Mutations in an antibody Fv designed against a bacterial RNA polymerase sigma factor

The starting design is an antibody Fv that sits against a helical surface of a bacterial RNA polymerase sigma factor, mainly through its light chain. The target sequence may represent a single domain.

Target: DDLTLQEALNGFLGMLGEEKRNIFLRRYWYLDSVAEIAKRFGVSQSKVKTTLFRIRKQLREYLRKEGYTV

Starting design: VH: DVQLQESGPSLVKPSQTLSLTCSVTGDSITRGYWSWIRKFPGNRLEYMGYVSGRGSTFYNPSLKSRISITRDTSKNQYYLDLNSVTTEDTATYYCANLKKAYWGQGTLVTVSA VL: DIVLTQSPATLSVTPGNSVSLSCRASQSVSYLLHWYQQKSHESPRLLIKFTSLPFSGIPSRFSGSGSGTDFTLSINSVETEDFGMYFCQQSQRRPPTFGGGTKLEIK

The two are predicted to dock like this:
């Protein structure tokens, strides 16, 4: 019965810019490596790692505000 | 390596129950959402419902109480039962996992007297 | 249910030319709009998920764009193997629904 959490995740990802959202989805949905993502998006692996870290931090704060234990 | 294969009768009489099996190899049905989707003549696709790896179900309201989707994890199979069929249920039936992009090859079921 | 309306119903194109296929939703589906290709006697093949995210192994000539209610699948330099049916599908609300399809055929 995880529909509400999935709905919250979908909402959060909808607020991201498209490039950041697609980096996140490639990593966590398609399970691409950081190197593969960096190559696809024409950015450094460091930039991908930093982007993912910031998105995860924003997601944790978003879920906490929505009442989820993270 | 992952294969979904539909099996069952290709001809069903009106008012009977249409029963299909999806055999899954290369992945376990104990995780994820395992769906039935059908394509009518004229290329219209309809999502019918799913059974999850934990046994929960969702059914398209358009099918109401006519549909049942079940599973047997020991056989790694899941099933469609659609009761009280009419000629309007003639379609190609697919088993699918949309998140993982798995699709069976489809099986045509004709409902005819 | 969210209705997805695809246009045109049929699109005739000479190989090498580029095309765009439209999908419009009856209400917002955010970014949760996906594209499939289906050739005769084959099962659907996922092309693009989440509006613009190509699936593994999909040629770079396929791209997706849009948001909310208005979505486009673009095929740059159509190849002969690209002819067939194209469907959009939304996952914003249950039940998932599909568009009526666009048939891409040789001109």
């Amino acid at each position: 019965d995880d529909l509400t959490l999935q709905e919250a995740l979908n909402g959060f990802l909808g607020m991201l810019g498209e490039e950041k959202r697609n980096i996140f989805l490639r990593r966590y949905w398609y399970l691409d490596s950081v190197a593969e993502i960096a190559k696809r998006f024409g950015v450094s692996q460091s930039k991908v790692k930093t982007t993912l870290f910031r998105i995860r931090k924003q997601l944790r704060e978003y879920l906490r505000k929505e009442g989820y234990t993270v | 390596d992952v294969q979904l294969q539909e099996s069952g009768p290709s001809l069903v009489k009106p008012s009977q129950t249409l029963s299909l099996t999806c055999s899954v190899t290369g992945d376990s049905i104990t995780r994820g959402y395992w769906s039935w989707i059908r394509k009518f003549p004229g290329n219209r696709l309809e999502y019918m419902g799913y059974v999850s790896g934990r046994g929960s179900t969702f059914y398209n309201p358009s099918l109401k109480s006519r549909i049942s989707i079940t599973r047997d994890t020991s056989k790694n199979q899941y099933y469609l039962d659609l009761n009280s069929v009419t000629t309007e249920d003639t379609a190609t039936y697919y088993c699918a996992n949309l998140k993982k992009a798995y699709w069976g090859q489809g099986t045509l079921v004709t409902v005819s007297a | 249910d969210i209705v997805l309306t695809q246009s045109p119903a049929t699109l005739s194109v000479t190989p090498g030319n580029s095309v765009s296929l439209s999908c419009r939703a009856s209400q917002s589906v955010s970014y949760l709009l996906h594209w499939y290709q289906q050739k005769s006697h084959e099962s659907p093949r996922l092309l693009i998920k989440f509006t613009s995210l190509p699936f593994s192994g999909i040629p770079s000539r396929f791209s997706g764009s849009g948001s909310g209610t208005d979505f486009t699948l673009s095929i740059n330099s159509v190849e002969t193997e690209d002819f067939g049916m194209y469907f959009c599908q939304q996952s914003q609300r249950r039940p998932p629904t599909f568009g009526g399809g666009t048939k891409l055929e040789i001109k």

All structures here are computed, so every effect on binding is a prediction rather than a measurement. Numbering is sequential along each chain, and binder residues are labeled heavy or light.

In CDR-L1, light Y31 lies against target N10, L13, G14 and R21 and hydrogen-bonds to the backbone of target N10, a residue that light L32 also touches. In CDR-L2, light F50 rests on target L25 and W29, and light S52 hydrogen-bonds to target E18 and N22. Light L53 nestles among target N22, L25, R26 and Y30, and light F55 leans on that same tyrosine. The backbones of light L53 and P54 hydrogen-bond to target Y30 and R26, respectively. From CDR-H3, heavy K99 meets target W29.

Each mutant is built on and compared with the incumbent, the best design so far.

1. With light S30N, Y31W and L53M, the binder is expected to bind far less tightly. Light S30 only grazes target G14, but light Y31 and L53 each fit against several residues, where a larger ring or longer chain may not be accommodated. The mutant cannot be placed reliably, so the cause is uncertain.

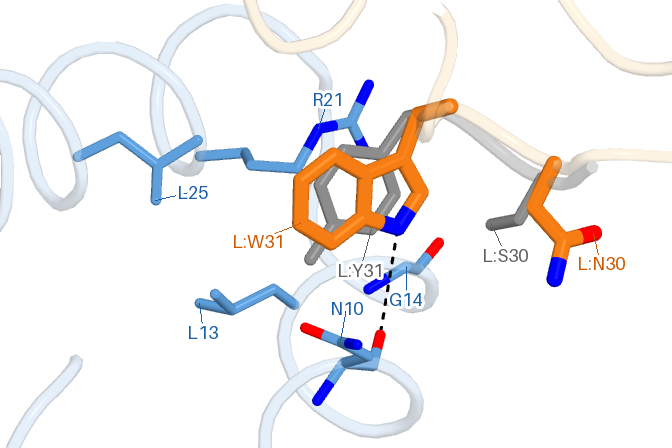
Light Y31W and S30N near target N10, L13, G14 and R21, with old side chains gray, new ones orange and target residues blue. Here and below, any dashes link polar atoms that lie close in one sampled model; some don't hold up in repeat predictions, and the text doesn't count them.

2. In the mutant with heavy R54S and light P54L, predicted recognition of the target is about the same. Heavy R54, in CDR-H2, gives up only a glancing contact with target D2. Light L54 keeps the backbone hydrogen bond to target R26. Neither mutation is kept.

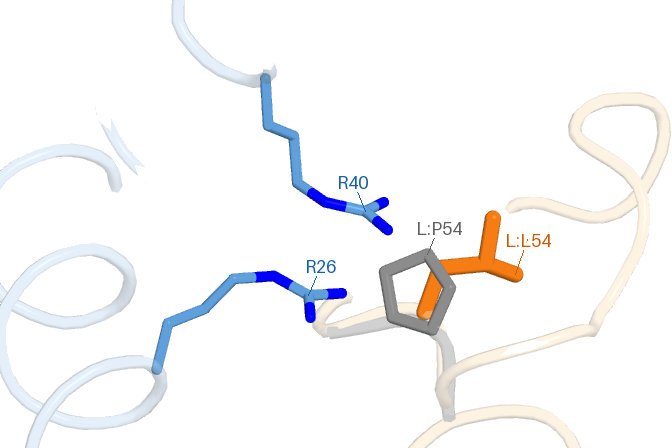
Light P54L with target R26 and R40.

3. The mutant with light P54L alone is expected to bind about as well as the incumbent. The bond to target R26 comes from the backbone, which probably explains why proline and leucine serve equally. The starting design stays.

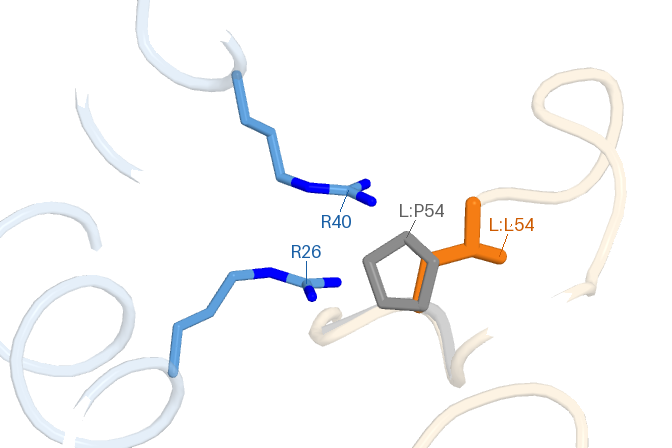
Light P54L beside target R26 and R40.

4. For heavy F58Y and K99D with light Q92R, predicted affinity is flat. Heavy 58 and light 92 have no lasting target contact before or after. The short aspartate at heavy 99 only brushes target W29, and light Y31 loses its hydrogen bond to target N10, suggesting that neither contact is essential. Nothing carries forward.

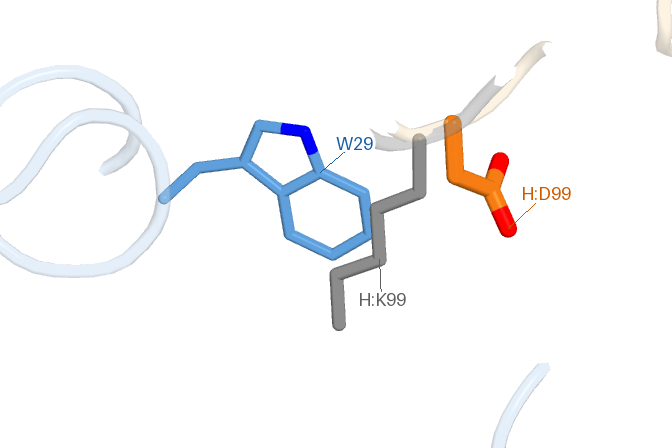
Heavy K99D with target W29.

5. With light Y31D, S52R and L53N, modeled affinity appears far lower than the incumbent's. Two broadly packed side chains become smaller and more polar, while arginine replaces the compact serine bonded to target E18 and N22. Any of these could do harm, and there is no dependable pose to tell them apart.

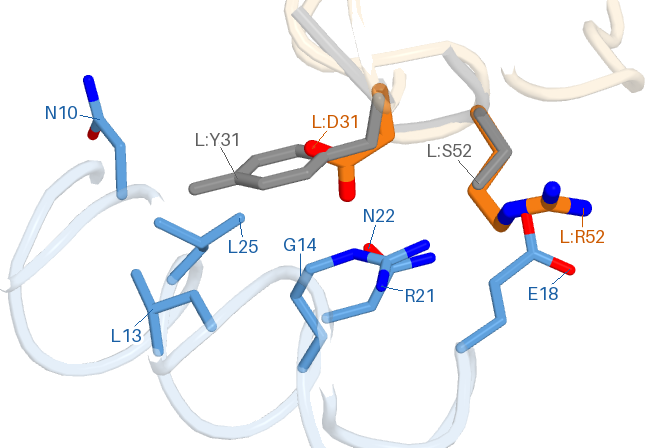
Light Y31D and S52R, laid onto the earlier design's pose, near target N10, L13, E18, R21 and N22.

6. If light F50Y and S52G are applied, binding is predicted to go down. The tyrosine stays on target L25 and W29 and adds a hydrogen bond to the latter. Glycine, however, has no hydroxyl to offer target E18 and N22. That loss is a plausible cause, although the tyrosine may contribute.

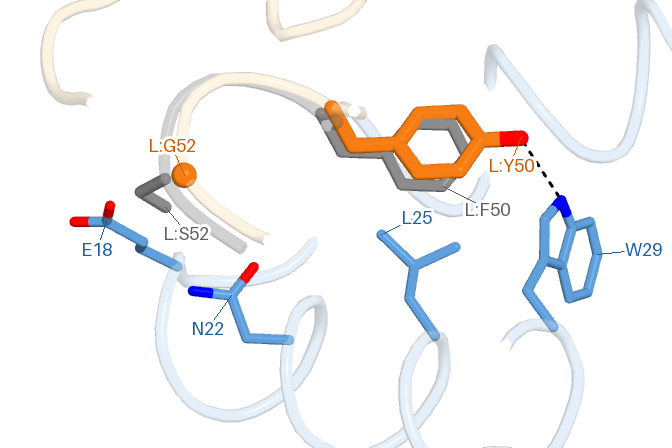
Light F50Y and S52G with target E18, N22, L25 and W29.

7. With light T51E, P54R and R94K, the binder is expected to bind much less tightly. Beforehand, light T51 and R94 just reach target E18 and L3, respectively, and light P54 bonds to target R26. Glutamate near target E18 and arginine near target R26 could each meet like-charge repulsion, but the modeled placement is too uncertain to confirm this.

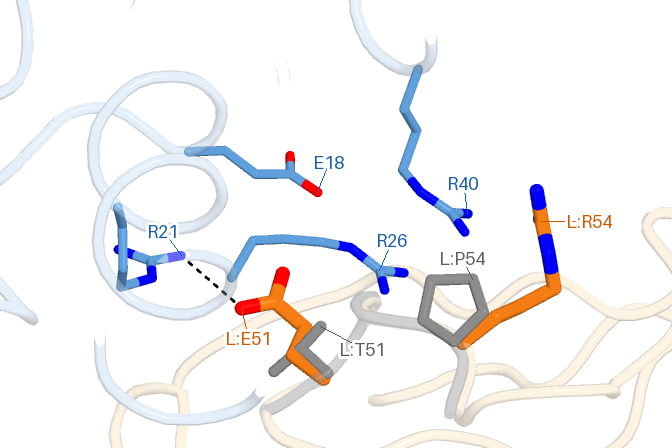
Light P54R and T51E with target E18, R21, R26 and R40.

8. In the mutant with heavy K99D and light F50W, predicted recognition is better. The larger indole keeps the contacts with target L25 and W29 and extends to target Y30, while heavy D99 leaves target W29 and grazes target Q6. Fuller coverage of the hydrophobic patch may explain the gain, though neither mutation is tested alone. This mutant becomes the incumbent.

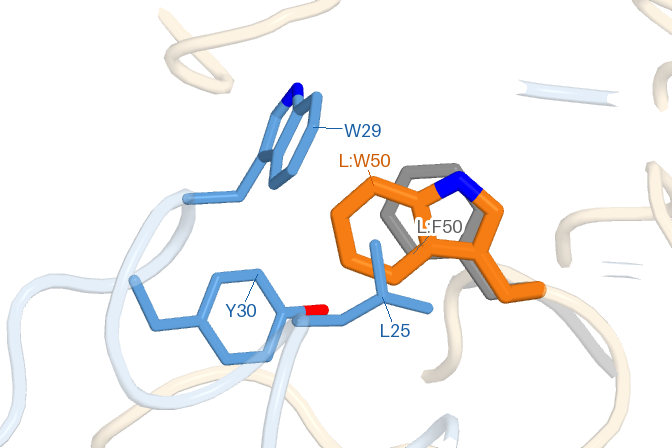
Light F50W with target L25, W29 and Y30.

9. The mutant with heavy D99N and light S56F is expected to bind about as well as the incumbent. Heavy 99 loses its faint contact with target Q6. Light 56 goes from skimming target R26 to resting on target Y30, but the backbone bond from light P54 to target R26 disappears. Gain and loss may cancel, and neither mutation is kept.

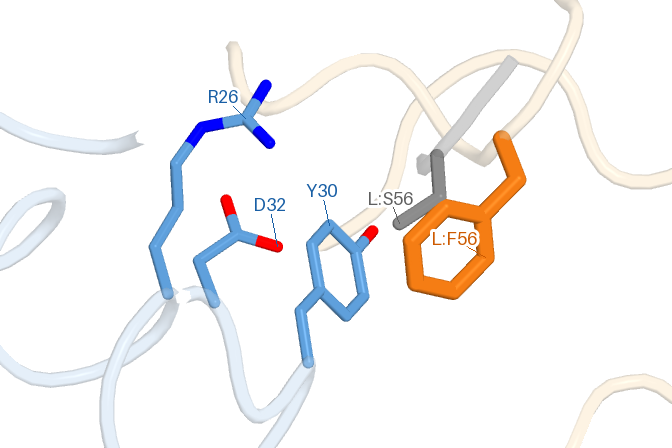
Light S56F with target R26, Y30 and D32.

10. For light F55H, predicted affinity is up. Phenylalanine simply lies against target Y30, whereas histidine hydrogen-bonds to it, and heavy D99 now settles on target W29. These gains seem to outweigh what is lost: light W50's packing and light L53's backbone bond with target Y30, and light R94's contact with target L3. The mutation joins the incumbent.

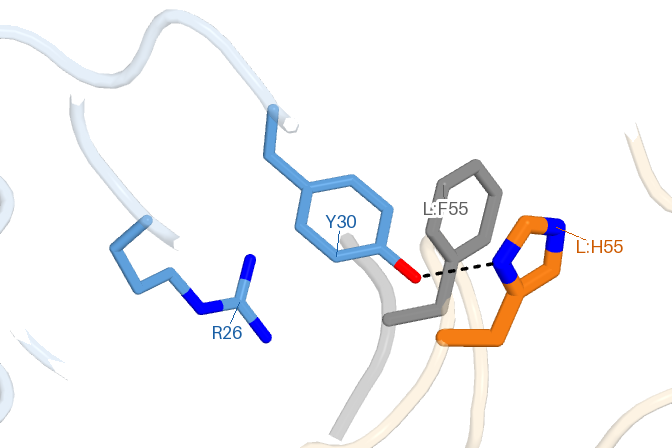
Light F55H with target R26 and Y30.

11. With heavy Y33W and light Y31L, modeled affinity appears far lower. In the incumbent, heavy Y33 of CDR-H1 touches target L3, and light Y31 covers target N10, L13, G14 and R21. Leucine may be a poor substitute for a flat ring, or tryptophan may be too bulky. No trustworthy pose settles the matter.

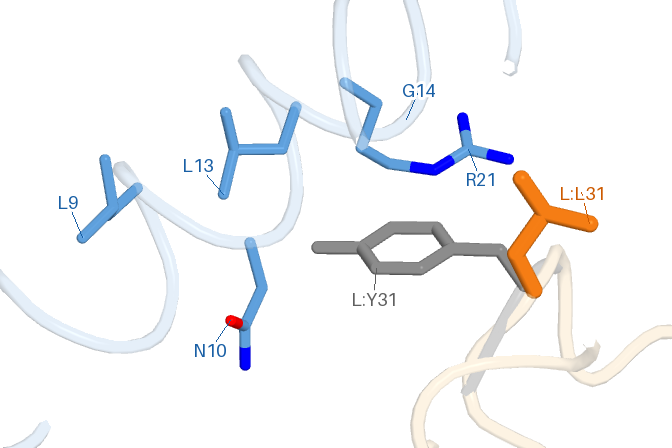
Light Y31L, laid onto the earlier design's pose, near target N10, L13, G14 and R21.

12. If light L32R is applied, binding is predicted to drop. Arginine still lies against target N10 and light K49 gains contact with target W29, but heavy Y33 comes off target L3. The long, charged side chain may shift how the Fv sits, although the contacts give no clear explanation.

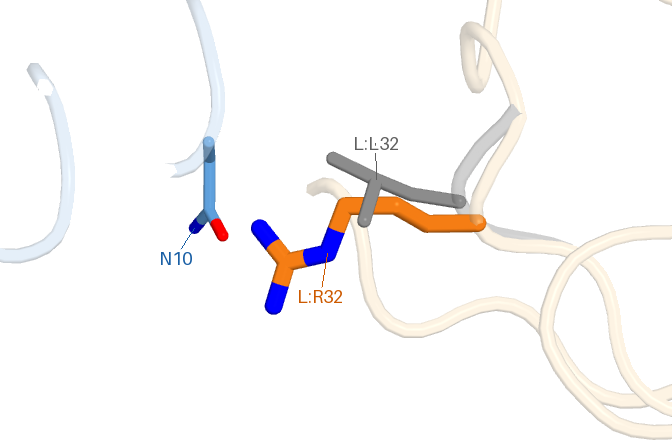
Light L32R with target N10.

13. With heavy R54S and light W50I and L53S, the binder is expected to bind far less tightly. No reliable pose emerges. Serine cannot form the salt bridge that heavy R54 now makes with target D2, and the smaller light-chain residues offer less nonpolar surface to target L25, W29 and Y30. Any of these losses could matter.

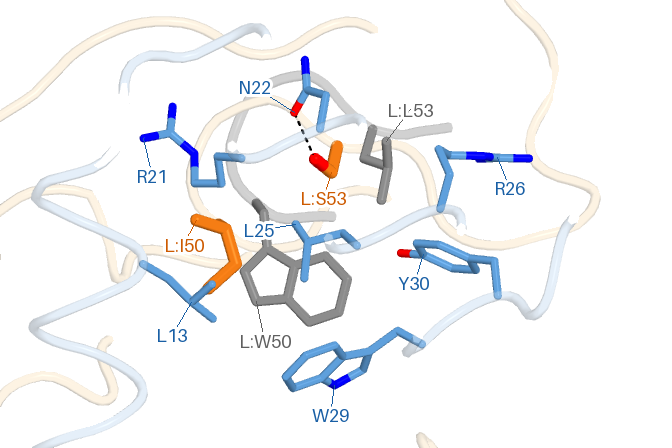
Light L53S and W50I with target N22, L25, R26, W29 and Y30.

14. In the mutant with heavy Y33W and light W50Y, predicted recognition is much poorer. Heavy W33 spreads beyond target L3 to D2 and Q6. Light Y50 holds on to target L25 and W29 and hydrogen-bonds to the latter, while heavy D99 loses its contact there. These changes do not account for so large a fall.

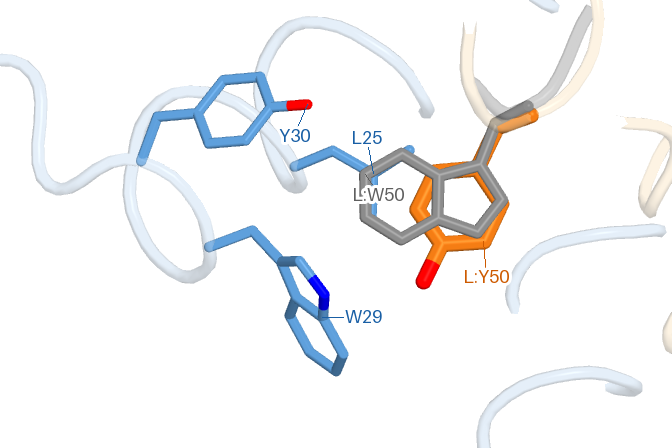
Light W50Y with target L25, W29 and Y30.

15. The mutant with heavy A101G and light Y31F and P54S is predicted to bind more avidly than the incumbent. Light F31 gives up the hydrogen bond to target N10 but retains all the packing, suggesting that the ring matters more than the hydroxyl. Light S54 preserves the backbone bond to target R26, and light H55 now also rests on target Y30. Heavy 101 has no stable target contact in either form. No mutation can be credited alone, and all three carry forward.

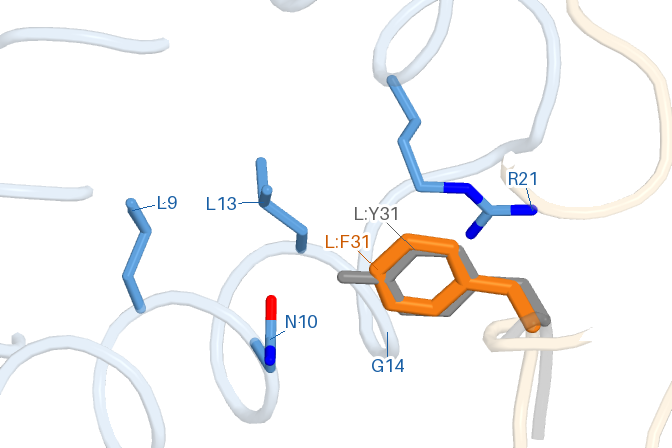
Light Y31F with target N10, L13, G14 and R21.

16. With heavy R54L and light S52Y and S54H, modeled affinity appears far lower. Leucine cannot pair with the charge of target D2, tyrosine is probably too large for serine's place at target E18 and N22, and histidine adds bulk near target R26. Without a credible pose, these remain inferences.

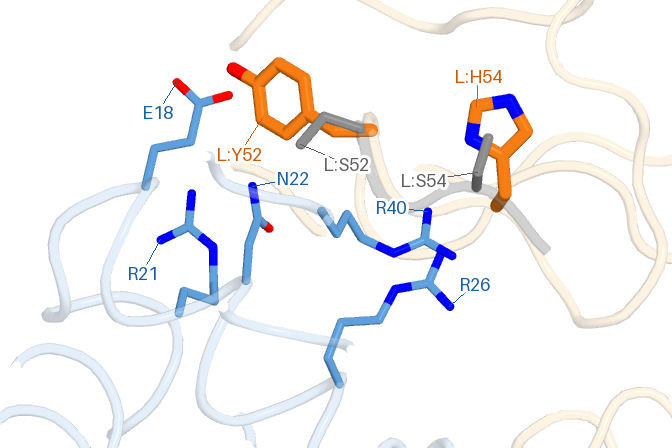
Light S52Y and S54H with target E18, N22, R26 and R40.

The best design overall is mutant 15, which is predicted to bind far better than the start and has a confidently modeled interface. It carries heavy K99D and A101G and light Y31F, F50W, P54S and F55H.

Final design: VH: DVQLQESGPSLVKPSQTLSLTCSVTGDSITRGYWSWIRKFPGNRLEYMGYVSGRGSTFYNPSLKSRISITRDTSKNQYYLDLNSVTTEDTATYYCANLDKGYWGQGTLVTVSA VL: DIVLTQSPATLSVTPGNSVSLSCRASQSVSFLLHWYQQKSHESPRLLIKWTSLSHSGIPSRFSGSGSGTDFTLSINSVETEDFGMYFCQQSQRRPPTFGGGTKLEIK

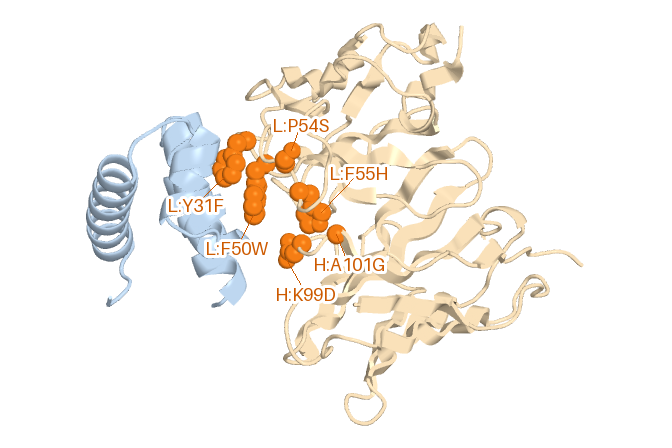
The whole final complex, with the target pale blue, the binder pale orange and side chains that differ from the start as orange spheres.

Against this target, the predictions favor an interface carried by CDR-L1 and CDR-L2. Its packing comes from a phenyl-sized ring at light 31 over target N10, L13, G14 and R21, and from leucine at light 32. Tryptophan at light 50 and leucine at light 53 together cover target L25, W29 and Y30, with heavy D99 and framework light K49 also flanking target W29.

For polar contacts, they favor a small serine at light 52 for target E18 and N22, and histidine at light 55 for target Y30. Light 54 bonds to target R26 through its backbone and accepts proline, leucine or serine. Heavy R54 pairs with target D2 in the final model, though its separate value is untested.

The predictions disfavor arginine at light 32, along with combinations that remove or enlarge the ring at light 31, replace light S52 or L53, or put like charges near target E18 and R26. An added hydrogen bond is no guarantee of a gain: both mutants with tyrosine at light 50 make one to target W29, yet both are predicted to bind worse.